Q: The target is the Knr4/Smi1-like domain-containing protein from Kineococcus radiotolerans, and the binder is a nanobody, numbered sequentially.

Target: MNRYTTSKLPGGRVDAKRLTSALARLEHHLTTQAPQIARGLRPPIEVETLPANDYRPELPLPEEVRIWFAWHDGMTDDPAFRLPSGYSPLPWKYAVKLTDMLTEPNRPDGLAQPGPSMLTLMNVATSYLMVDCNVSPGTVTPVRHWNTHEMATWPGVFAPSLTETVELWNRLLVRGAYRWDADGDDWAADVPVHLTTYGLTQI

Starting design: QVQLVESGGGLVQSGDSLRLSCTASGRTSGIFFMGWYRQAPGKRRELVADITREGITKYADSVKGRFTISRDNTKDTVYLQMNSLKPEDTAVYYCNAQIPGLGAEYWGKGTQVTVSS

Co-folded model of the target and the binder:
Amino acid sequence: MNRYTTSKLPGGRVDAKRLTSALARLEHHLTTQAPQIARGLRPPIEVETLPANDYRPELPLPEEVRIWFAWHDGMTDDPAFRLPSGYSPLPWKYAVKLTDMLTEPNRPDGLAQPGPSMLTLMNVATSYLMVDCNVSPGTVTPVRHWNTHEMATWPGVFAPSLTETVELWNRLLVRGAYRWDADGDDWAADVPVHLTTYGLTQI
Amino acid sequence: QVQLVESGGGLVQSGDSLRLSCTASGRTSGIFFMGWYRQAPGKRRELVADITREGITKYADSVKGRFTISRDNTKDTVYLQMNSLKPEDTAVYYCNAQIPGLGAEYWGKGTQVTVSS
């Protein structure tokens, strides 16, 4: 039975309009529920204008990553702004820097490292959402969760693509599983932060 | 604004140890990266060690195993323990702090470390 294989895009190709629309919908939810959070989105950036040596120059920058940063170059952290999922998007410069530090060989702690093709896009405390940049041109980028305090249990695929990640966040917002808590001045969630896209589709 | 004040530099013999400290003051919320850079005469400023708020570290290859960076977030202070110092470690050591969401980077005025043979 192949009914449960629909979590990936057909052919594994990026649908740029689909991702752009999902990001616009996410921003609409932010603006409607928590306009102060929406104002914390930094201006967009064209990653093609960045020095190639700030990222692994041997890997092409995936299309979904370009669309992500063309949407916004992370969020401000004054105050500490978060998406409804609890993650704070990093500006490009600091996404690259943090990735370099996380993948540093022979770290003194001896903990497992993310693979060399990973790029961190966002974090909350010791949890990170990363994309796998080792993909053919025009192919979606799998999303992985990584946590420094639970590295012995390195999680598998969080979502098959960045597109599916954003679409699942939008579904959680529509269903009320993510919502703005005005009294607490923060997002509230009825689902755990570590819940994968497979768990999210059961809601 | 963030101000960074270094301390702990000095003149020591080869093989000695020194401990540098750097304390951030001002609008320190959001400081995610703190670290140490150094600049020897006639050379470019280079990373020595960096540390995130959560304790993820990176070291220059030339100091791995000899230097240890640590951070006390309750005091907004970063430390560099420098063991087995060599004349090649002679430089001005600068504290650095970065707030990613603001795109902000701050530097201390530096502290001189001189290692004689």
């Amino acid at each position: 039975m192949n009914r449960y294989t629909t979590s990936k895009l057909p052919g594994g190709r990026v649908d740029a309009k689909r991702l752009t629309s999902a990001l616009a919908r996410l921003e609409h939810h932010l603006t409607t529920q928590a306009p102060q959070i929406a104002r914390g989105l930094r201006p967009p950036i064209e990653v093609e204008t960045l020095p190639a040596n700030d990222y692994r120059p041997e890997l092409p920058l995936p299309e979904e990553v370009r669309i992500w940063f063309a949407w916004h170059d992370g969020m401000t952290d004054d105050p500490a702004f978060r998406l409804p999922s609890g993650y704070s998007p990093l500006p490009w410069k600091y996404a690259v820097k943090l990735t370099d530090m996380l993948t540093e060989p022979n770290r003194p702690d001896g903990l497992a490292q993310p693979g060399p093709s990973m790029l961190t896009l966002m974090n909350v405390a010791t949890s990170y959402l990363m994309v796998d940049c080792n993909v053919s041109p025009g192919t979606v980028t799998p999303v992985r969760h990584w946590n420094t305090h639970e590295m012995a249990t390195w999680p598998g695929v969080f979502a098959p693509s960045l597109t599916e990640t954003v679409e699942l966040w939008n579904r959680l917002l529509v269903r009320g599983a993510y919502r703005w808590d005005a009294d607490g001045d923060d997002w509230a969630a009825d689902v755990p932060v570590h819940l994968t896209t497979y768990g999210l589709t059961q809601i | 604004q963030v101000q960074l004040v270094e301390s702990g530099g000095g003149l020591v013999q080869s093989g000695d140890s020194l401990r540098l400290s750097c304390t951030a003051s001002g609008r320190t919320s959001g400081i995610f990266f703190m670290g140490w850079y150094r600049q020897a005469p006639g050379k470019r400023r280079e990373l020595v060690a960096d540390i995130t708020r959560e304790g993820i570290t990176k070291y220059a290859d030339s100091v791995k195993g000899r230097f240890t960076i640590s951070r006390d977030n309750t005091k907004d202070t970063v430390y560099l323990q420098m063991n087995s110092l060599k004349p090649e470690d002679t430089a001005v050591y600068y504290c650095n702090a970065q707030i990613p969401g603001l795109g902000a980077e701050y530097w201390g005025k530096g502290t001189q470390v001189t290692v004689s043979s």

How does the binder sit?

A: All structures and outcomes here are computed predictions, not measurements. The binder's F33, in CDR1, rests on the target's helical residues Y94, K97, L98 and M101. CDR2 gathers around target M101, with salt bridges from binder D50 to target K97 and binder K58 to target E104. CDR3 reaches target Y94 and R42.

Q: In CDR3, binder G103 only grazes target R42 and Y94. Say whether G to V at position 103 raises predicted binding.

A: It does. Valine nestles against target R42, P91 and Y94, probably filling space that glycine leaves empty. This design becomes the running best.

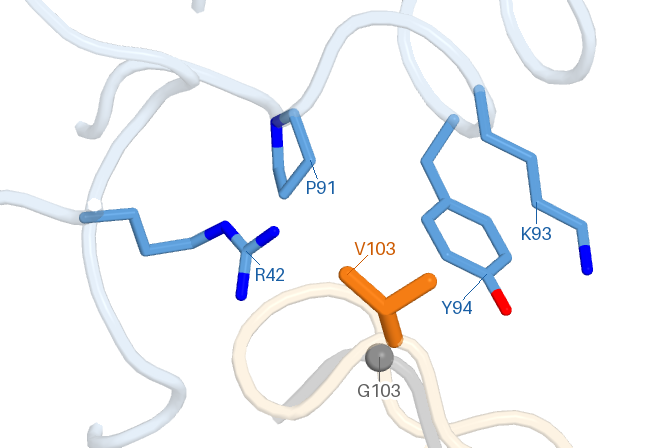
G to V at position 103 beside target R42, P91 and Y94, with the old side chain gray, the new one orange and target residues blue. Throughout, dashed lines are the polar contacts of just the one model drawn; some don't hold up in repeat predictions, and the text doesn't count them.

Q: Binder G101, also in CDR3, hydrogen-bonds through its backbone to target R42. How does modelled binding shift, if at all, with G to N at position 101?

A: It shifts sharply downward, and no reliable pose emerges. The loop may need glycine's small size or backbone freedom, so glycine stays.

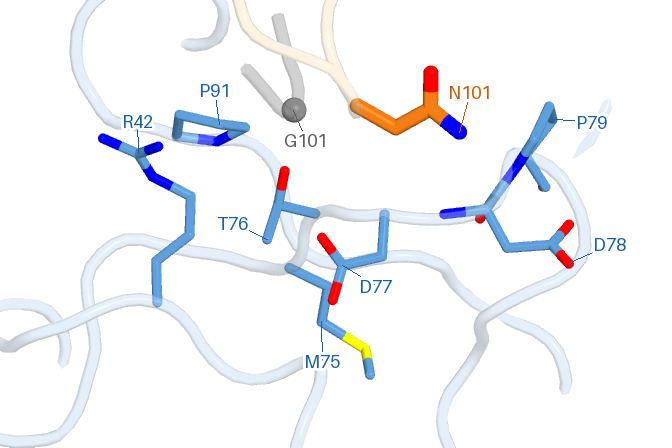
G to N at position 101, near target R42, M75, T76 and D77.

Q: In CDR1, binder G30 just brushes target D77. Is predicted binding lower or higher after G to R at position 30?

A: Much lower, and the complex cannot be modelled with confidence. Despite the acid nearby, a long arginine may disturb the loop's shape. G30 is kept.

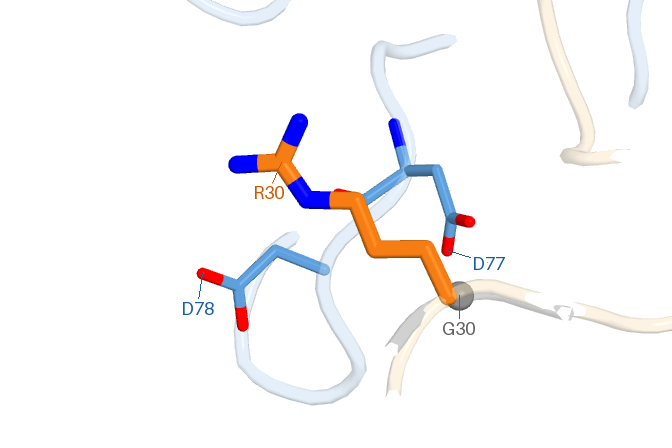
G to R at position 30, overlaid on the earlier pose near target D77 and D78.

Q: Back at binder G101, with its backbone bond to target R42, would G to D at position 101 give a stronger or weaker predicted binder?

A: Far weaker, with no dependable pose. As with asparagine, any side chain may be the problem, and nearby target D77 could add repulsion. The substitution is dropped.

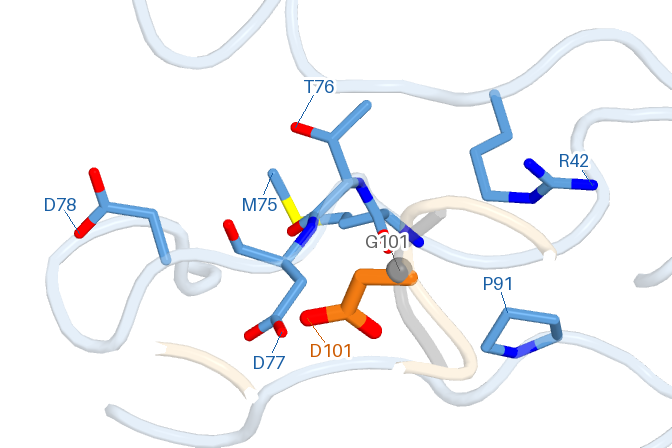
G to D at position 101, overlaid on the earlier pose near target R42, D77 and D78.

Q: Binder V103 lies against target R42, P91 and Y94. Is V to A at position 103 expected to bind better or worse than the running best?

A: Worse. Alanine only skims target R42 and Y94, which supports the idea that valine's extra nonpolar bulk matters. Valine stays.

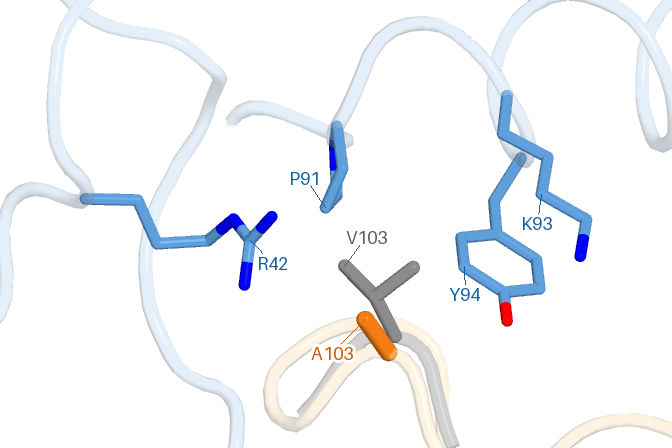
V to A at position 103, facing target R42, P91 and Y94.

Q: In CDR2, binder Y59 leans on target P108. Does Y to R at position 59 make a better or worse binder in the prediction?

A: A worse binder. Arginine hardly reaches target E104 and P108, and a flat ring probably suits the proline better. Tyrosine remains.

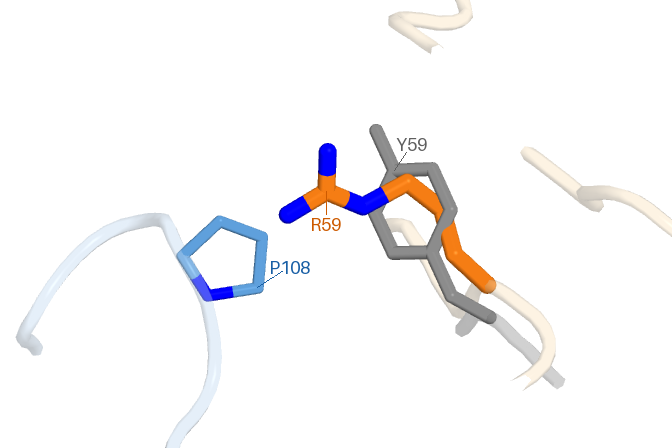
Y to R at position 59, beside target P108.

Q: Binder E54, in CDR2, touches target A125. Say whether E to D at position 54 raises predicted binding.

A: It does. Aspartate sits against target T126 and hydrogen-bonds to target Y128 and T148, so the shorter acid seems better placed for those hydroxyls. Elsewhere, binder I56 meets target R107 and binder T57 hydrogen-bonds to target D109, while binder K58 loses some packing on target E104. This is the new running best.

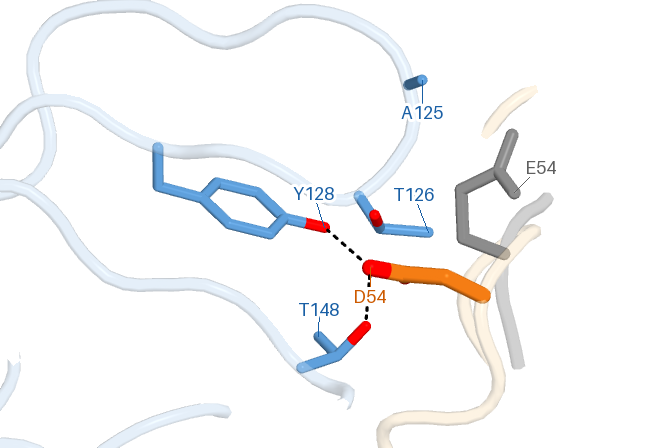
E to D at position 54, among target A125, T126, Y128 and T148.

Q: Binder I51, in CDR2, has only glancing contact with target M101. How does modelled binding shift, if at all, with I to R at position 51?

A: It hardly shifts. Arginine is just as peripheral to target M101, and the few contact changes elsewhere bring no evident net benefit. Isoleucine stays.

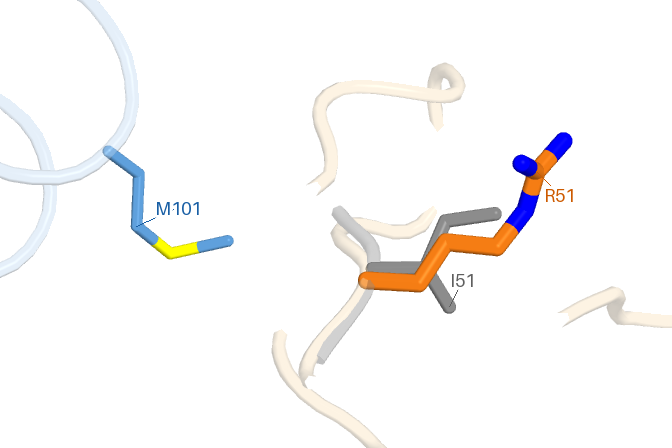
I to R at position 51, near target M101.

Q: Binder D50 forms a salt bridge with target K97 and touches target M101. Is predicted binding lower or higher after D to H at position 50?

A: Much lower, with no trustworthy pose. Histidine is bulkier and lacks the negative charge, so it presumably cannot replace the pairing with that lysine. D50 is retained.

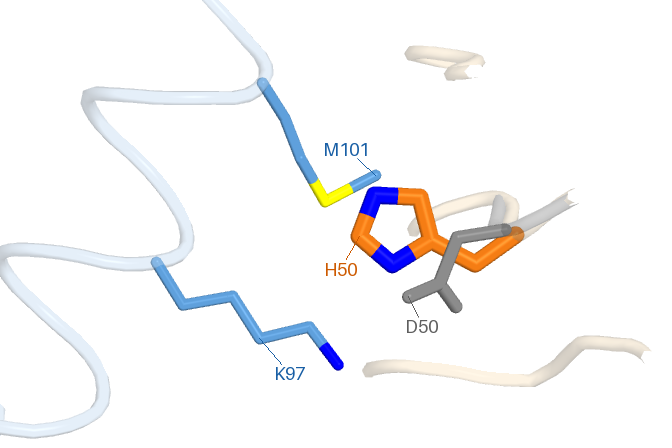
D to H at position 50, overlaid on the earlier pose beside target K97 and M101.

Q: In CDR3, binder L102 grazes target T76 and D77. Would L to Y at position 102 give a stronger or weaker predicted binder?

A: Weaker. Tyrosine reaches target D78, but the contacts do not explain the decline. Leucine stays.

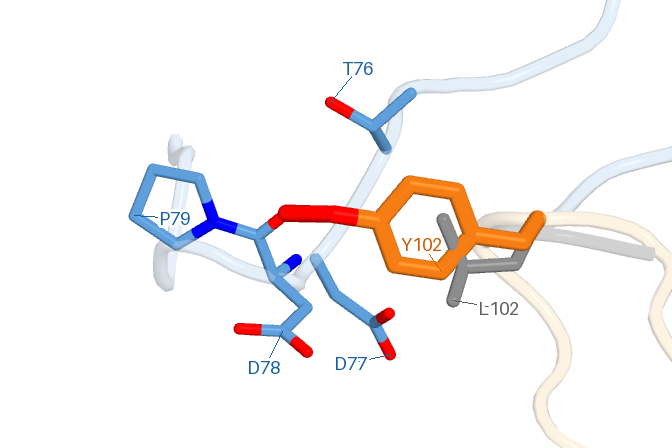
L to Y at position 102, near target T76, D77 and D78.

Q: Binder Q98, in CDR3, lies against target Y94 and K97 and hydrogen-bonds to the lysine. Is Q to W at position 98 expected to bind better or worse than the running best?

A: Far worse. Tryptophan covers target K93, Y94 and K97, but the hydrogen bond disappears, as does one from binder T57 to target D109. The lysine likely needs a polar partner more than extra surface. The substitution is discarded.

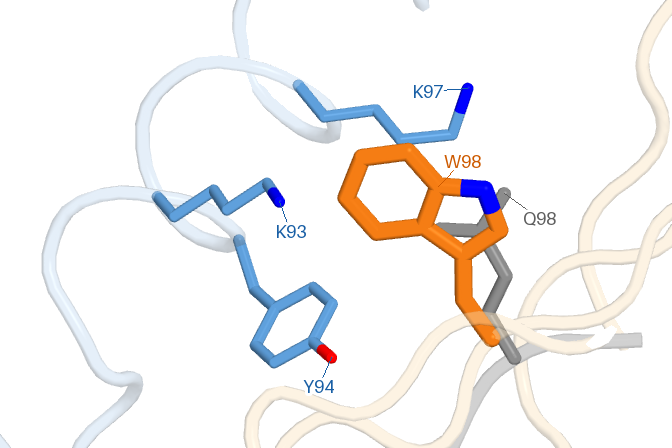
Q to W at position 98, facing target K93, Y94 and K97.

Q: Binder K58 now forms salt bridges with target D100 and E104 and rests on target M101. Does K to L at position 58 make a better or worse binder in the prediction?

A: A much worse binder. Leucine touches target M101 and E104 but cannot pair with either acid, which probably accounts for the loss. Lysine stays.

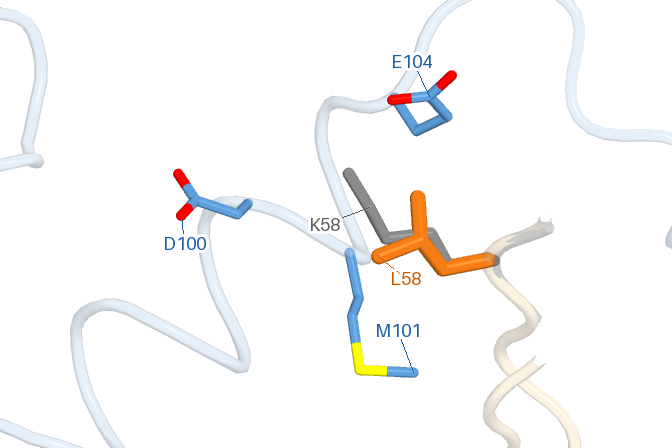
K to L at position 58, beside target D100, M101 and E104.

Q: Binder L102 still only brushes target T76 and D77. Say whether L to D at position 102 raises predicted binding.

A: It doesn't; predicted binding is flat. Aspartate makes faint contact with target R42, T76 and D77. This spot seems to contribute little, tolerating a small acid though not tyrosine's large ring. The running best is unchanged.

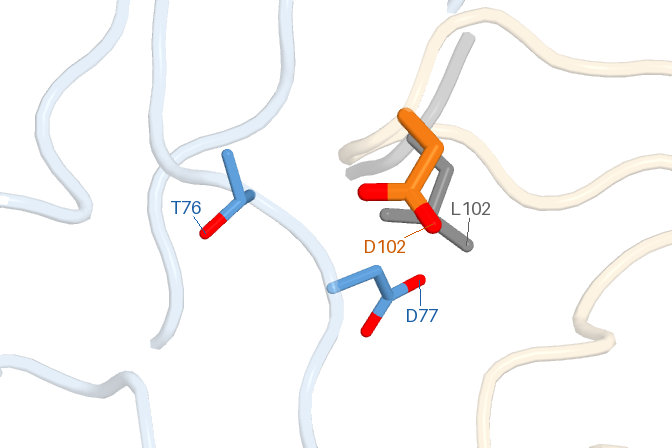
L to D at position 102, near target T76 and D77.

Q: Binder G101 now lightly touches target R42, M75, T76, D77 and P91. How does modelled binding shift, if at all, with G to W at position 101?

A: It shifts steeply downward. Tryptophan presses on target T76, and is probably too large for the spot where glycine sits. G101 is kept.

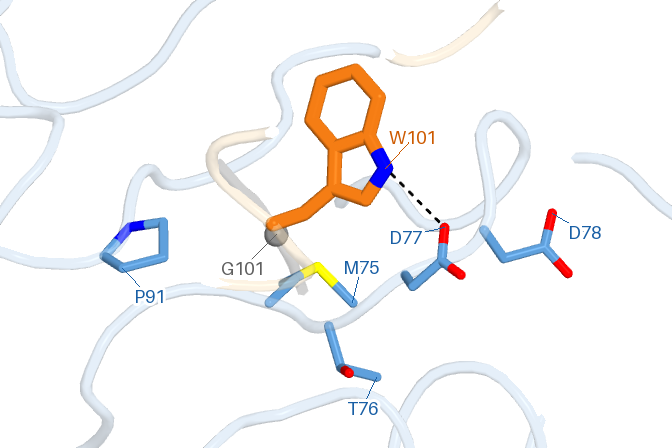
G to W at position 101, among target M75, T76, D77 and P91.

Q: Binder K58 pairs with target D100 and E104 and lies on target M101. Is predicted binding lower or higher after K to R at position 58?

A: Lower. Arginine touches target M101 and E104, but forms neither salt bridge and brings its positive charge close to target K97. Placement of the charge appears to matter along with its sign. Lysine remains.

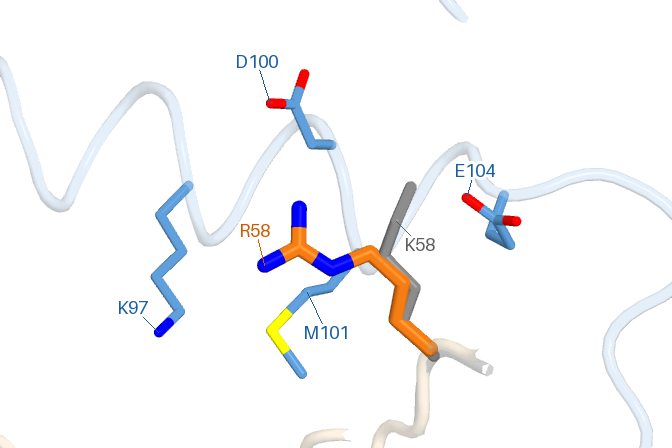
K to R at position 58, near target K97, D100, M101 and E104.

Q: Binder Q98 contacts target Y94 and hydrogen-bonds to target K97. Would Q to E at position 98 give a stronger or weaker predicted binder?

A: Stronger. Glutamate forms a salt bridge with target K97 and hydrogen-bonds to target Y94 while still lying against it. Binder E105 also pairs with target K93, though binder I56 leaves target R107. Adding negative charge without changing size likely suits this lysine-bearing helix. This becomes the running best.

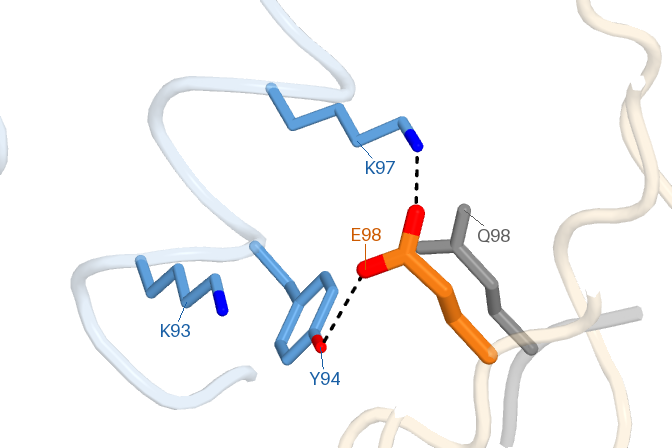
Q to E at position 98, facing target K93, Y94 and K97.

Q: Binder F33 sits on target Y94, K97, L98 and M101. Is F to L at position 33 expected to bind better or worse than the running best?

A: Far worse. Leucine keeps the other contacts but misses target L98, and a new backbone hydrogen bond between binder D54 and target H149 does not compensate. The patch seems to need the broad ring, so phenylalanine stays.

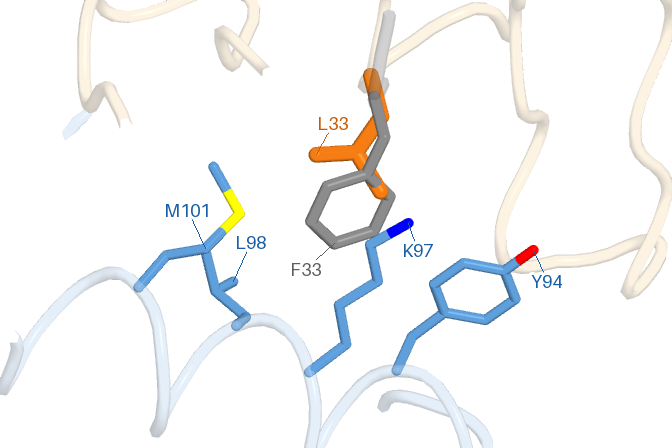
F to L at position 33, against target Y94, K97, L98 and M101.

Q: In the current running best, binder G101 skims target R42, M75, T76, D77 and P91. Does G to N at position 101 make a better or worse predicted binder in this setting?

A: A worse binder. Asparagine hydrogen-bonds to target S88 and the backbone of target M75, and touches target M75 and T76, while binder R27 pairs with target D77. These gains do not explain the drop, which may again reflect the loop's preference for glycine. G101 stays.

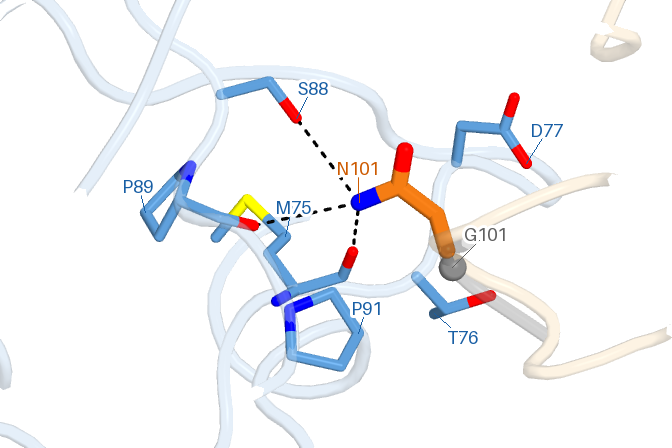
G to N at position 101, among target M75, T76, D77 and S88.

Q: Which design is best overall?

A: The one combining G to V at position 103, E to D at position 54 and Q to E at position 98. It is predicted to bind far better than the start, with a confidently modelled interface.

Final design: QVQLVESGGGLVQSGDSLRLSCTASGRTSGIFFMGWYRQAPGKRRELVADITRDGITKYADSVKGRFTISRDNTKDTVYLQMNSLKPEDTAVYYCNAEIPGLVAEYWGKGTQVTVSS

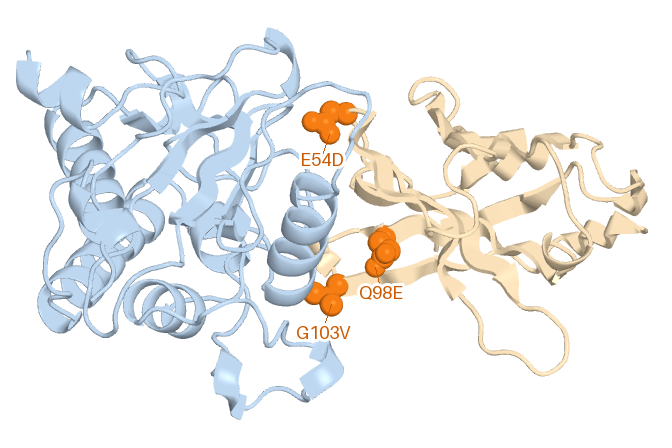
The final complex, with the target pale blue, the binder pale orange and the side chains that differ from the start as orange spheres.

Q: What does this target want from a binder?

A: The predictions favor nonpolar packing on the helical face, bordered by well-placed charges. Binder position 33 needs an aromatic ring over target Y94, K97, L98 and M101, and position 103 a branched nonpolar side chain against target P91 and Y94. Acids at binder positions 50 and 98 suit target K97, and a short acid at 54 suits the hydroxyls of target Y128 and T148. Lysine at binder position 58 and tyrosine at 59 beat the replacements tried, although the final model shows K58 only against target M101 and no notable Y59 contact.

The predictions argue against replacing binder glycines 30 and 101, putting large rings at 98 or 102, shrinking 33 or 103, and removing the charge at 50 or 58. Additional contacts alone do not ensure better predicted binding.